Substitutions in a nanobody modelled against a class I SAM-dependent methyltransferase

The target was a class I SAM-dependent methyltransferase from a Chloroflexota bacterium.

Target sequence: MAVRARAYSRAIIDIGAGDGRYPLHVARTCPDTFAIALEPSLDAVRDAARSLTRRPLSNVALLISSVEAATLDGMADEATIHFPWGTLLAAVLGERADVLSAVARQLKPSAPLRILVSAVDRDGRTPLSVASLEELRGPYADAGLDIREIRAASRADVEGARSSWGKRLDAGRTRPGFVIRCVRRGDEAASVLASGGPDERSRTSHR

Starting nanobody, numbered sequentially along the chain: QVQLQESGGGLVQAGGSLRLSCAASGNPFDRILMGWYRQAPGKEREFVAAIFSDGETDYADSVKGRFTISRDNAKNTVYLQMNSLKPEDTAVYYCASAFANYWGQGTQVTVSS

Predicted starting complex, target first:
Amino acid sequence: MAVRARAYSRAIIDIGAGDGRYPLHVARTCPDTFAIALEPSLDAVRDAARSLTRRPLSNVALLISSVEAATLDGMADEATIHFPWGTLLAAVLGERADVLSAVARQLKPSAPLRILVSAVDRDGRTPLSVASLEELRGPYADAGLDIREIRAASRADVEGARSSWGKRLDAGRTRPGFVIRCVRRGDEAASVLASGGPDERSRTSHR
Amino acid sequence: QVQLQESGGGLVQAGGSLRLSCAASGNPFDRILMGWYRQAPGKEREFVAAIFSDGETDYADSVKGRFTISRDNAKNTVYLQMNSLKPEDTAVYYCASAFANYWGQGTQVTVSS
Repeated sequence: MAVRARAYSRAIIDIGAGDGRYPLHVARTCPDTFAIALEPSLDAVRDAARSLTRRPLSNVALLISSVEAATLDGMADEATIHFPWGTLLAAVLGERADVLSAVARQLKPSAPLRILVSAVDRDGRTPLSVASLEELRGPYADAGLDIREIRAASRADVEGARSSWGKRLDAGRTRPGFVIRCVRRGDEAASVLASGGPDERSRTSHR
Repeated sequence: QVQLQESGGGLVQAGGSLRLSCAASGNPFDRILMGWYRQAPGKEREFVAAIFSDGETDYADSVKGRFTISRDNAKNTVYLQMNSLKPEDTAVYYCASAFANYWGQGTQVTVSS
């Protein structure tokens, strides 16, 4: 995996890639980016796998694994989590510190993690809000992730993801969504946080 | 990190059979989907057959009913049984890990009329 990725200017990991539409879109539109679909369910990615068997792309890999079992340590220049459910949702919501730490391990120091999350009533959860998500800063910091932005997802965020996830927009699915942008802590950023130095994190003080 | 080595190629008369083997080593995640491809002189490499780790298979139309892909996960080996061979099956046959895009060095199959 790492040897293949070195042939490209950057590598991205889509964690919980589902049917693989996002990483396939990245690979097709960004030929200088190596895209990894990280998905534990073979059934979820089977059609993408069959397509790649018939027409291989050099800059994409489908990796059948959970994030906690993945051996991609420090490989990603960027990672994404799009509309997680189950264990990955629990991790994003601070309920599985071990899984959230595994997410952080996939990133290079200071590399961004972008999360698009919605949690609706199917699992008995209280509806999400910016205010409820602000409570996740502590759990994320403990996992080595500095939250830089929490906001409601705009139509542009969802439609931009539509070019990456056209299935959700084309199907007419609209859900309340939230963006969490964070970075993996670097050694210097961790020292600043521990010492109480300048706060480099952006905050949405109006929420 | 996956290494692939094909064997079992050779010269065979039309209507005959051959069995190709592909020994795979390395990270098991790279072996979730294994495949066979072939390239005849002056032609592009083409898909022949694929097998998932759960045993599901896919075949090119030109080989359906004549070729059978199988795998032995305990031995980390993939096989291609080629029956009713035709001169147009003459090619270098490559084993590949489709997810990780690793290729073997190839084995020559020559079918004489």

All structures and binding outcomes described here were predicted by computer, and none was measured.

The first candidate carried D30V in CDR1 of the binder, and predicted binding was essentially unchanged. Neither aspartate nor valine held a steady contact with the target, which probably explained why removing the charge mattered little in this pose. The starting design remained the current lead.

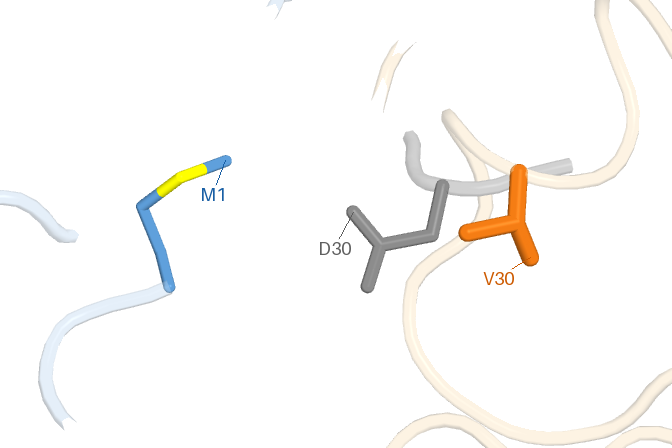
Binder D30V with target M1, showing the old side chain in gray, the new one in orange and the target in blue. Only one of the repeated predictions is pictured each time, with dashes for its possible hydrogen bonds; only those that persist from model to model count as bonds in the text.

The second candidate combined A98I and A100G in CDR3, and computed binding went up. Binder A98 had only grazed target T53, whereas the larger isoleucine rested against both L52 and T53 on a target helix. Position 100 made marginal contact with target R4 before and after. Added nonpolar packing was a plausible cause, as was the backbone freedom of glycine, but neither substitution was tested alone. Both were carried forward.

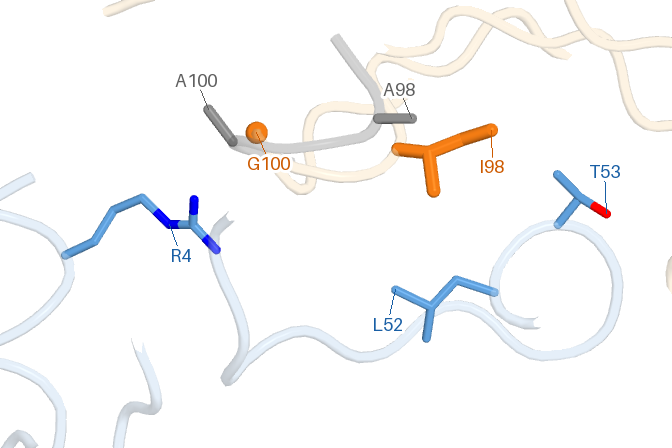
Binder A98I and A100G with target R4, L52 and T53.

Pairing D54S in CDR2 with N101F in CDR3 gave a large predicted loss. In the current lead, binder D54 formed a salt bridge with target R46, close to the like-charged D43, and binder N101 lay against target S58. The candidate could not be placed reliably on the target, so its contacts were unknown. Losing the salt bridge or putting a bulky ring beside the target loop could each have contributed. Neither substitution was kept.

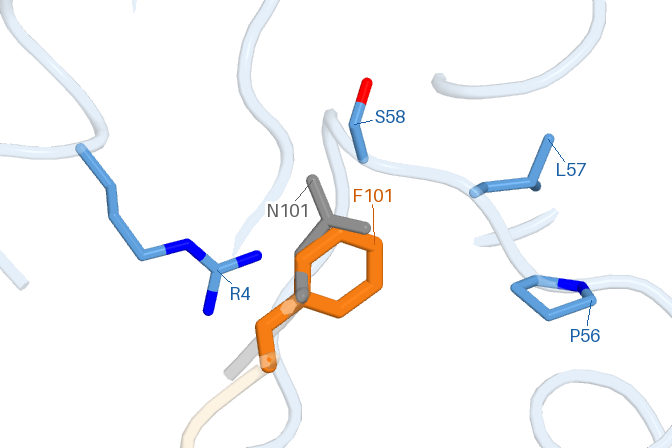
Binder N101F with target R4, P56, L57 and S58.

With L33S in CDR1 and I98V in CDR3, computed binding stayed about level. Binder L33 had packed against target A49 and T53, while serine hydrogen-bonded to T53. The shorter V98 touched target P56 in place of L52 and T53, and binder F52 exchanged its packing on target L42 and R46 for T53. The new contacts may have offset the lost ones, and the current lead was retained.

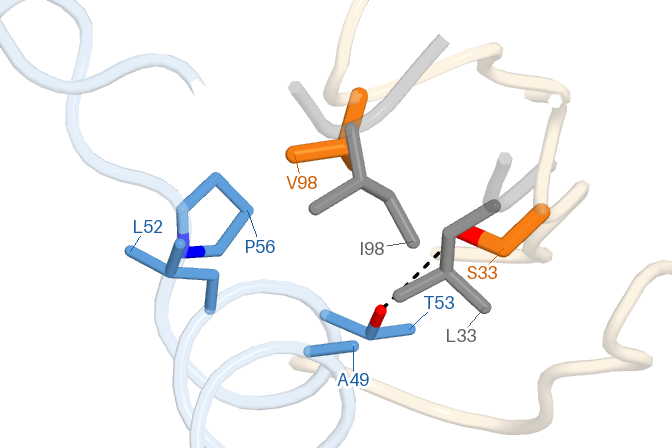
Binder I98V and L33S with target A49, L52, T53 and P56.

The candidate carrying N27D in CDR1 was expected to be a stronger binder. Asparagine had made no stable contact, and aspartate only brushed target M1. Elsewhere, binder F29 gained packing on target M1 and binder D54 on target L42, while binder L33, Y37 and F47 lost packing on target T53, P56 and R54, respectively. The benefit may have come from this resettling, since the direct contact explained little. This candidate became the current lead.

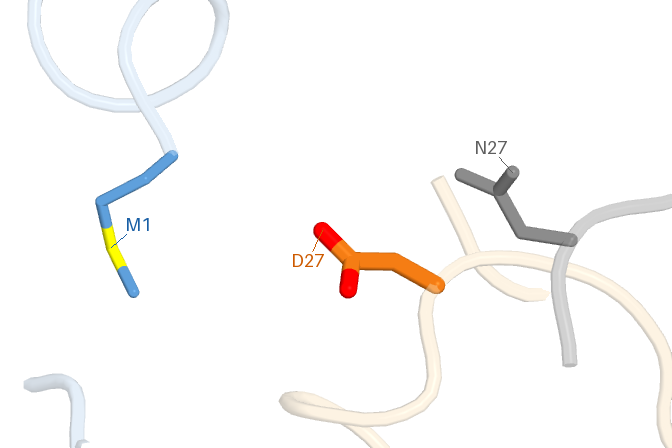
Binder N27D with target M1, the old binder overlaid on the new pose.

D54N, in CDR2, made predicted binding much weaker. Aspartate had packed on target L42 and formed a salt bridge with R46, whereas asparagine scarcely reached R46. Binder F52 and E56 also lost their packing on that arginine. Because asparagine is nearly the same size as aspartate, the result suggested that the negative charge was valuable despite the nearby target D43. A new salt bridge from binder D58 to target R54 did not compensate, and D54 was kept.

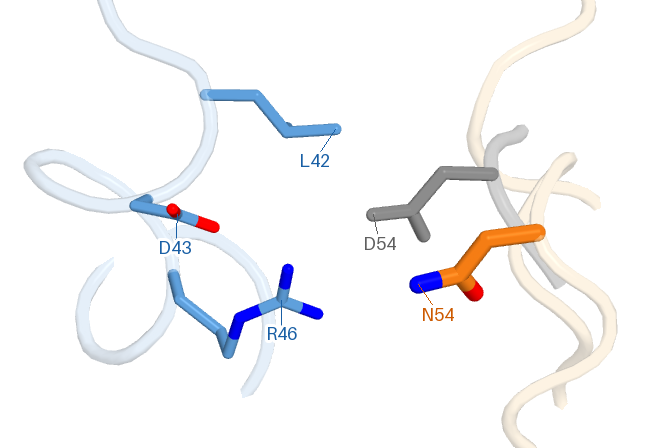
Binder D54N with target L42, D43 and R46.

S53V, also in CDR2, produced a predicted gain. Serine and valine both made only glancing contact with target L42, so the contacts did not account for the result. The branched valine might have steadied the loop between binder F52 and D54, although this was conjecture. V53 joined D27, I98 and G100 in the current lead.

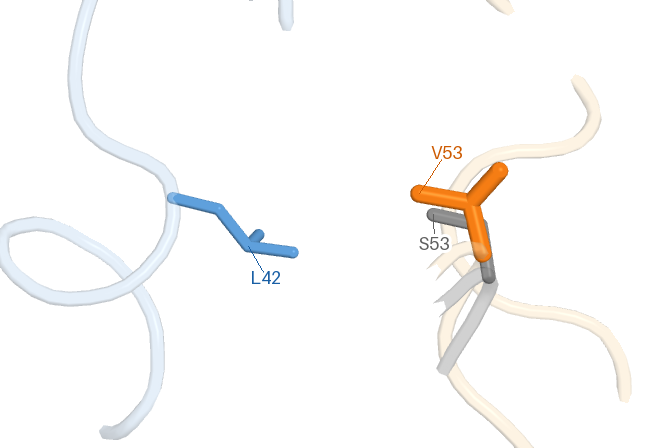
Binder S53V with target L42.

When D30S in CDR1 was combined with G100Y in CDR3, computed binding went down sharply. By this stage, binder D30 packed against target R4 and formed a salt bridge with it, and binder G100 shared a backbone hydrogen bond with target L57. Serine held no steady contact, while tyrosine packed on target L63 and bonded through its backbone to R4. The pose shifted, with binder D27 and F29 both leaving target M1. Either the lost charge or the added bulk could have been responsible, and the pair was discarded.

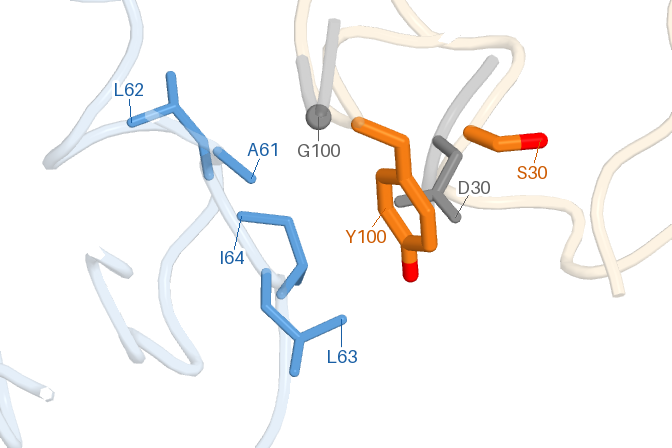
Binder G100Y and D30S with target A61, L62, L63 and I64, the old binder overlaid on the new pose.

The F52L candidate, altered in CDR2, was expected to be a far weaker binder. The phenylalanine ring had spread across target L42, R46, A49 and R50, whereas leucine reached only R46. In CDR3, the backbone bond between binder G100 and target L57 also disappeared. A broad ring can cover both nonpolar residues and the aliphatic stems of arginines, and a smaller hydrophobic side chain apparently could not do the same. F52 stayed in place.

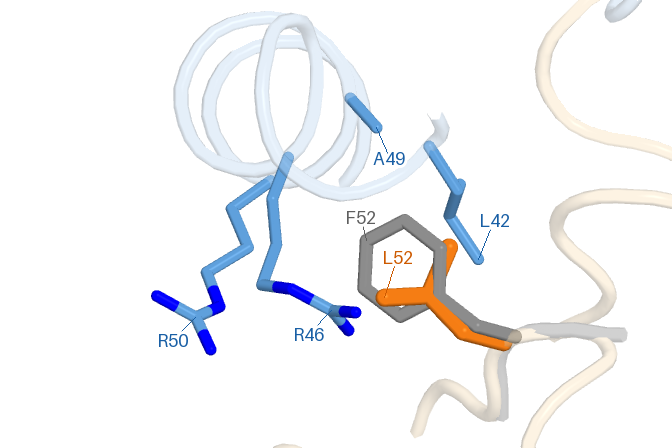
Binder F52L with target L42, R46, A49 and R50.

Predicted binding was weaker with E56Q in CDR2 and N101V in CDR3. Binder E56 had formed salt bridges with target R46 and R50, while neutral glutamine offered only packing and a hydrogen bond to R46. Valine preserved the packing of N101 on target P56, L57 and S58, but lost the hydrogen bond to S58 and the backbone bond to L57. Both substitutions gave up polar interactions, so the loss could not be assigned to either one. Neither was adopted.

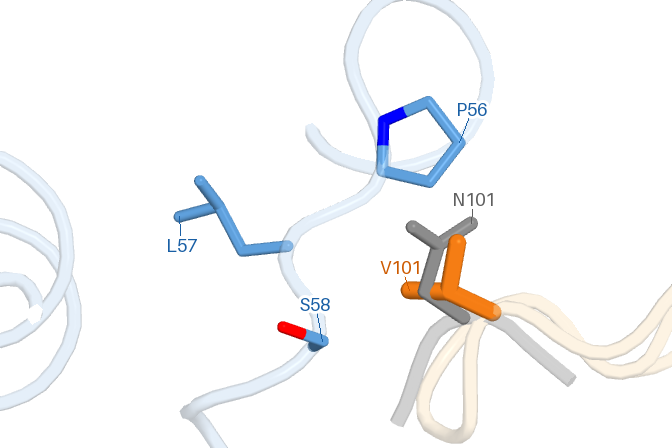
Binder N101V with target P56, L57 and S58.

D30I together with G100S led to a large predicted loss. Isoleucine made no lasting contact where aspartate had paired with target R4, and the backbone of binder position 100 again switched from target L57 to R4. Binder D27 also lost its hydrogen bond to the backbone of target M1. Since serine is small, tyrosine's bulk was evidently not required for this switch, although both candidates had also lost D30. The current lead was unchanged.

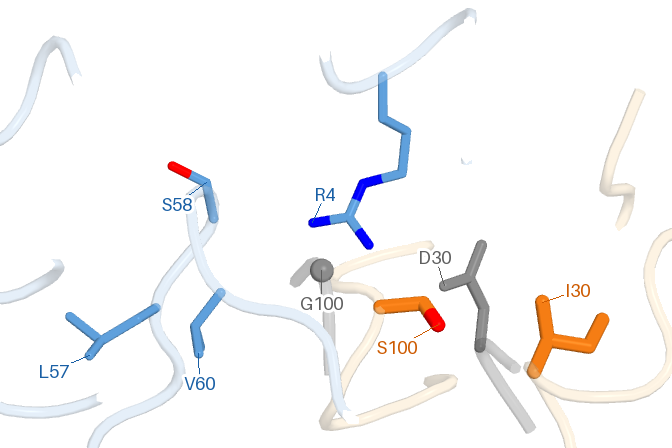
Binder G100S and D30I with target R4, L57, S58 and V60.

The CDR3 pair I98N and N101D left predicted binding about the same. Asparagine gave up the packing of I98 on target L52, T53 and P56, and D101 left the target's P56 to S58 loop for a salt bridge with R4. The pose shifted, bringing binder I32 onto target I64 and binder L33 onto target T53, while binder F29 lost target M1 and L63. This appeared to be an alternative arrangement of similar quality, and it was not carried forward.

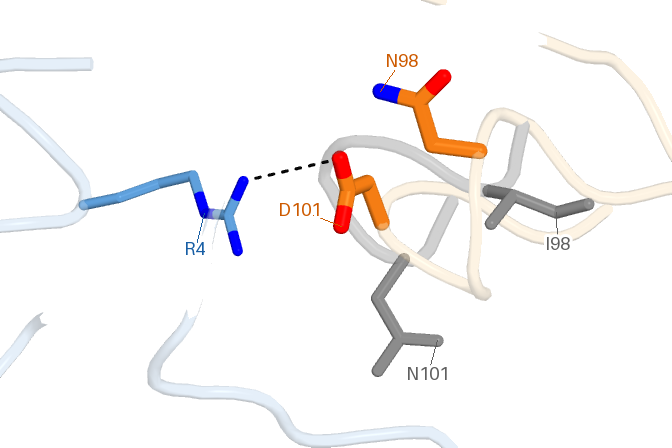
Binder N101D and I98N with target R4, the old binder overlaid on the new pose.

With D30Y alone, computed binding fell steeply. Tyrosine still packed on target R4 and added a hydrogen bond to the backbone of M1, but the salt bridge was gone, as was the bond from binder D27 to M1. This isolated position 30 and suggested that its charge mattered once it engaged R4, which it had not done when D30V was tested. Removing D30 might therefore have been enough to explain the two losses involving G100. The aspartate was retained.

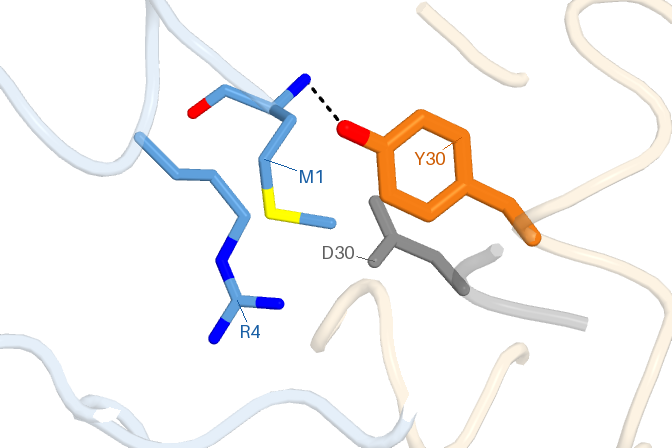
Binder D30Y with target M1 and R4.

Combining F99V and Y102F in CDR3 made predicted binding stronger. Valine touched the same target residues as F99, namely A49, L52, V60, A61 and L62, and F102 lay against target R4 as tyrosine had. Binder I98 lost its packing on target P56, so the contacts offered no clear explanation. A compact side chain may have fitted the nonpolar patch more easily, or removing the hydroxyl at position 102 may have helped. Both substitutions entered the current lead.

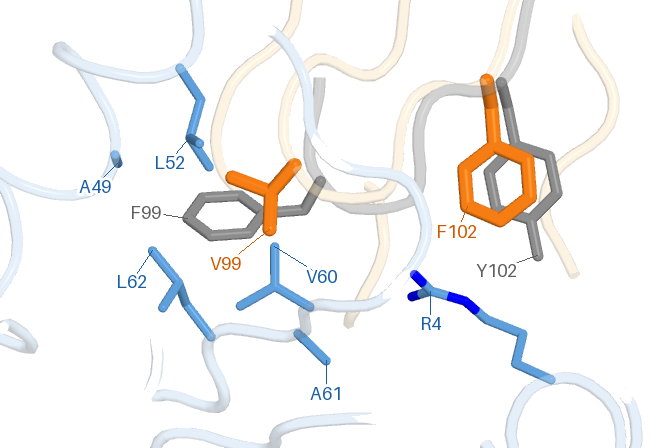
Binder F99V and Y102F with target R4, A49, L52, V60, A61 and L62.

D27G in CDR1 with E56D in CDR2 resulted in a predicted loss. Glycine dropped the hydrogen bond to the backbone of target M1. The shorter D56 kept the salt bridges to target R46 and R50 but no longer packed on R46, and binder G100 lost its backbone bond to target L57. The missing M1 bond and the shorter reach were both plausible causes, and neither substitution was kept.

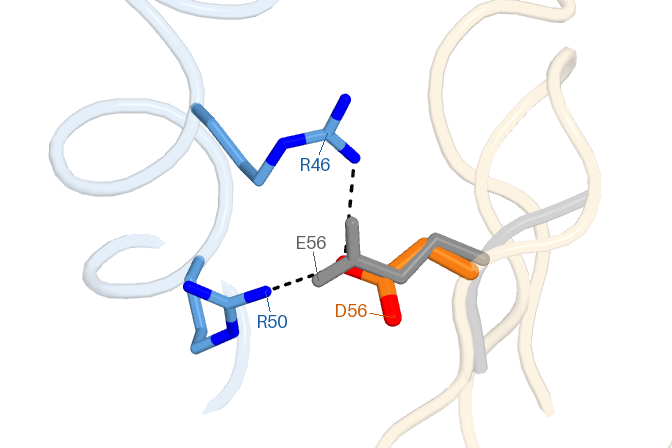
Binder E56D with target R46 and R50.

The best design overall carried N27D, S53V, A98I, F99V, A100G and Y102F. Its predicted binding was far stronger than that of the starting nanobody, and its interface was modelled with confidence.

Final sequence: QVQLQESGGGLVQAGGSLRLSCAASGDPFDRILMGWYRQAPGKEREFVAAIFVDGETDYADSVKGRFTISRDNAKNTVYLQMNSLKPEDTAVYYCASIVGNFWGQGTQVTVSS

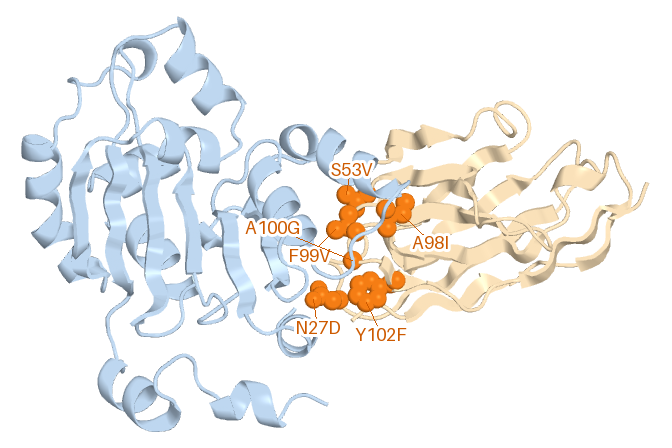
The final complex, with the target in pale blue, the binder in pale orange and the side chains that differ from the start as orange spheres.

Taken together, the predictions favored a binder that met the target's arginines with acidic side chains and covered the neighbouring nonpolar surface. Single substitutions gave the clearest support to binder D30 against target R4, binder D54 against target R46, and the aromatic binder F52 across target L42, R46, A49 and R50. Binder D27 and V53 were also favored, for less evident reasons. Paired substitutions suggested keeping glutamate at binder position 56, where it supplied both charge and packing at target R46.

In CDR3, the predictions favored I98 and V99 against the patch around target L52, G100 and N101 along the target loop at L57 and S58, and F102 against target R4. These preferences came from paired substitutions and were less certain, and positions 98 and 101 tolerated some alternatives. The changes to avoid, by these predictions, were neutralizing binder D54, replacing D30 once it had paired with target R4, and reducing the F52 ring to leucine.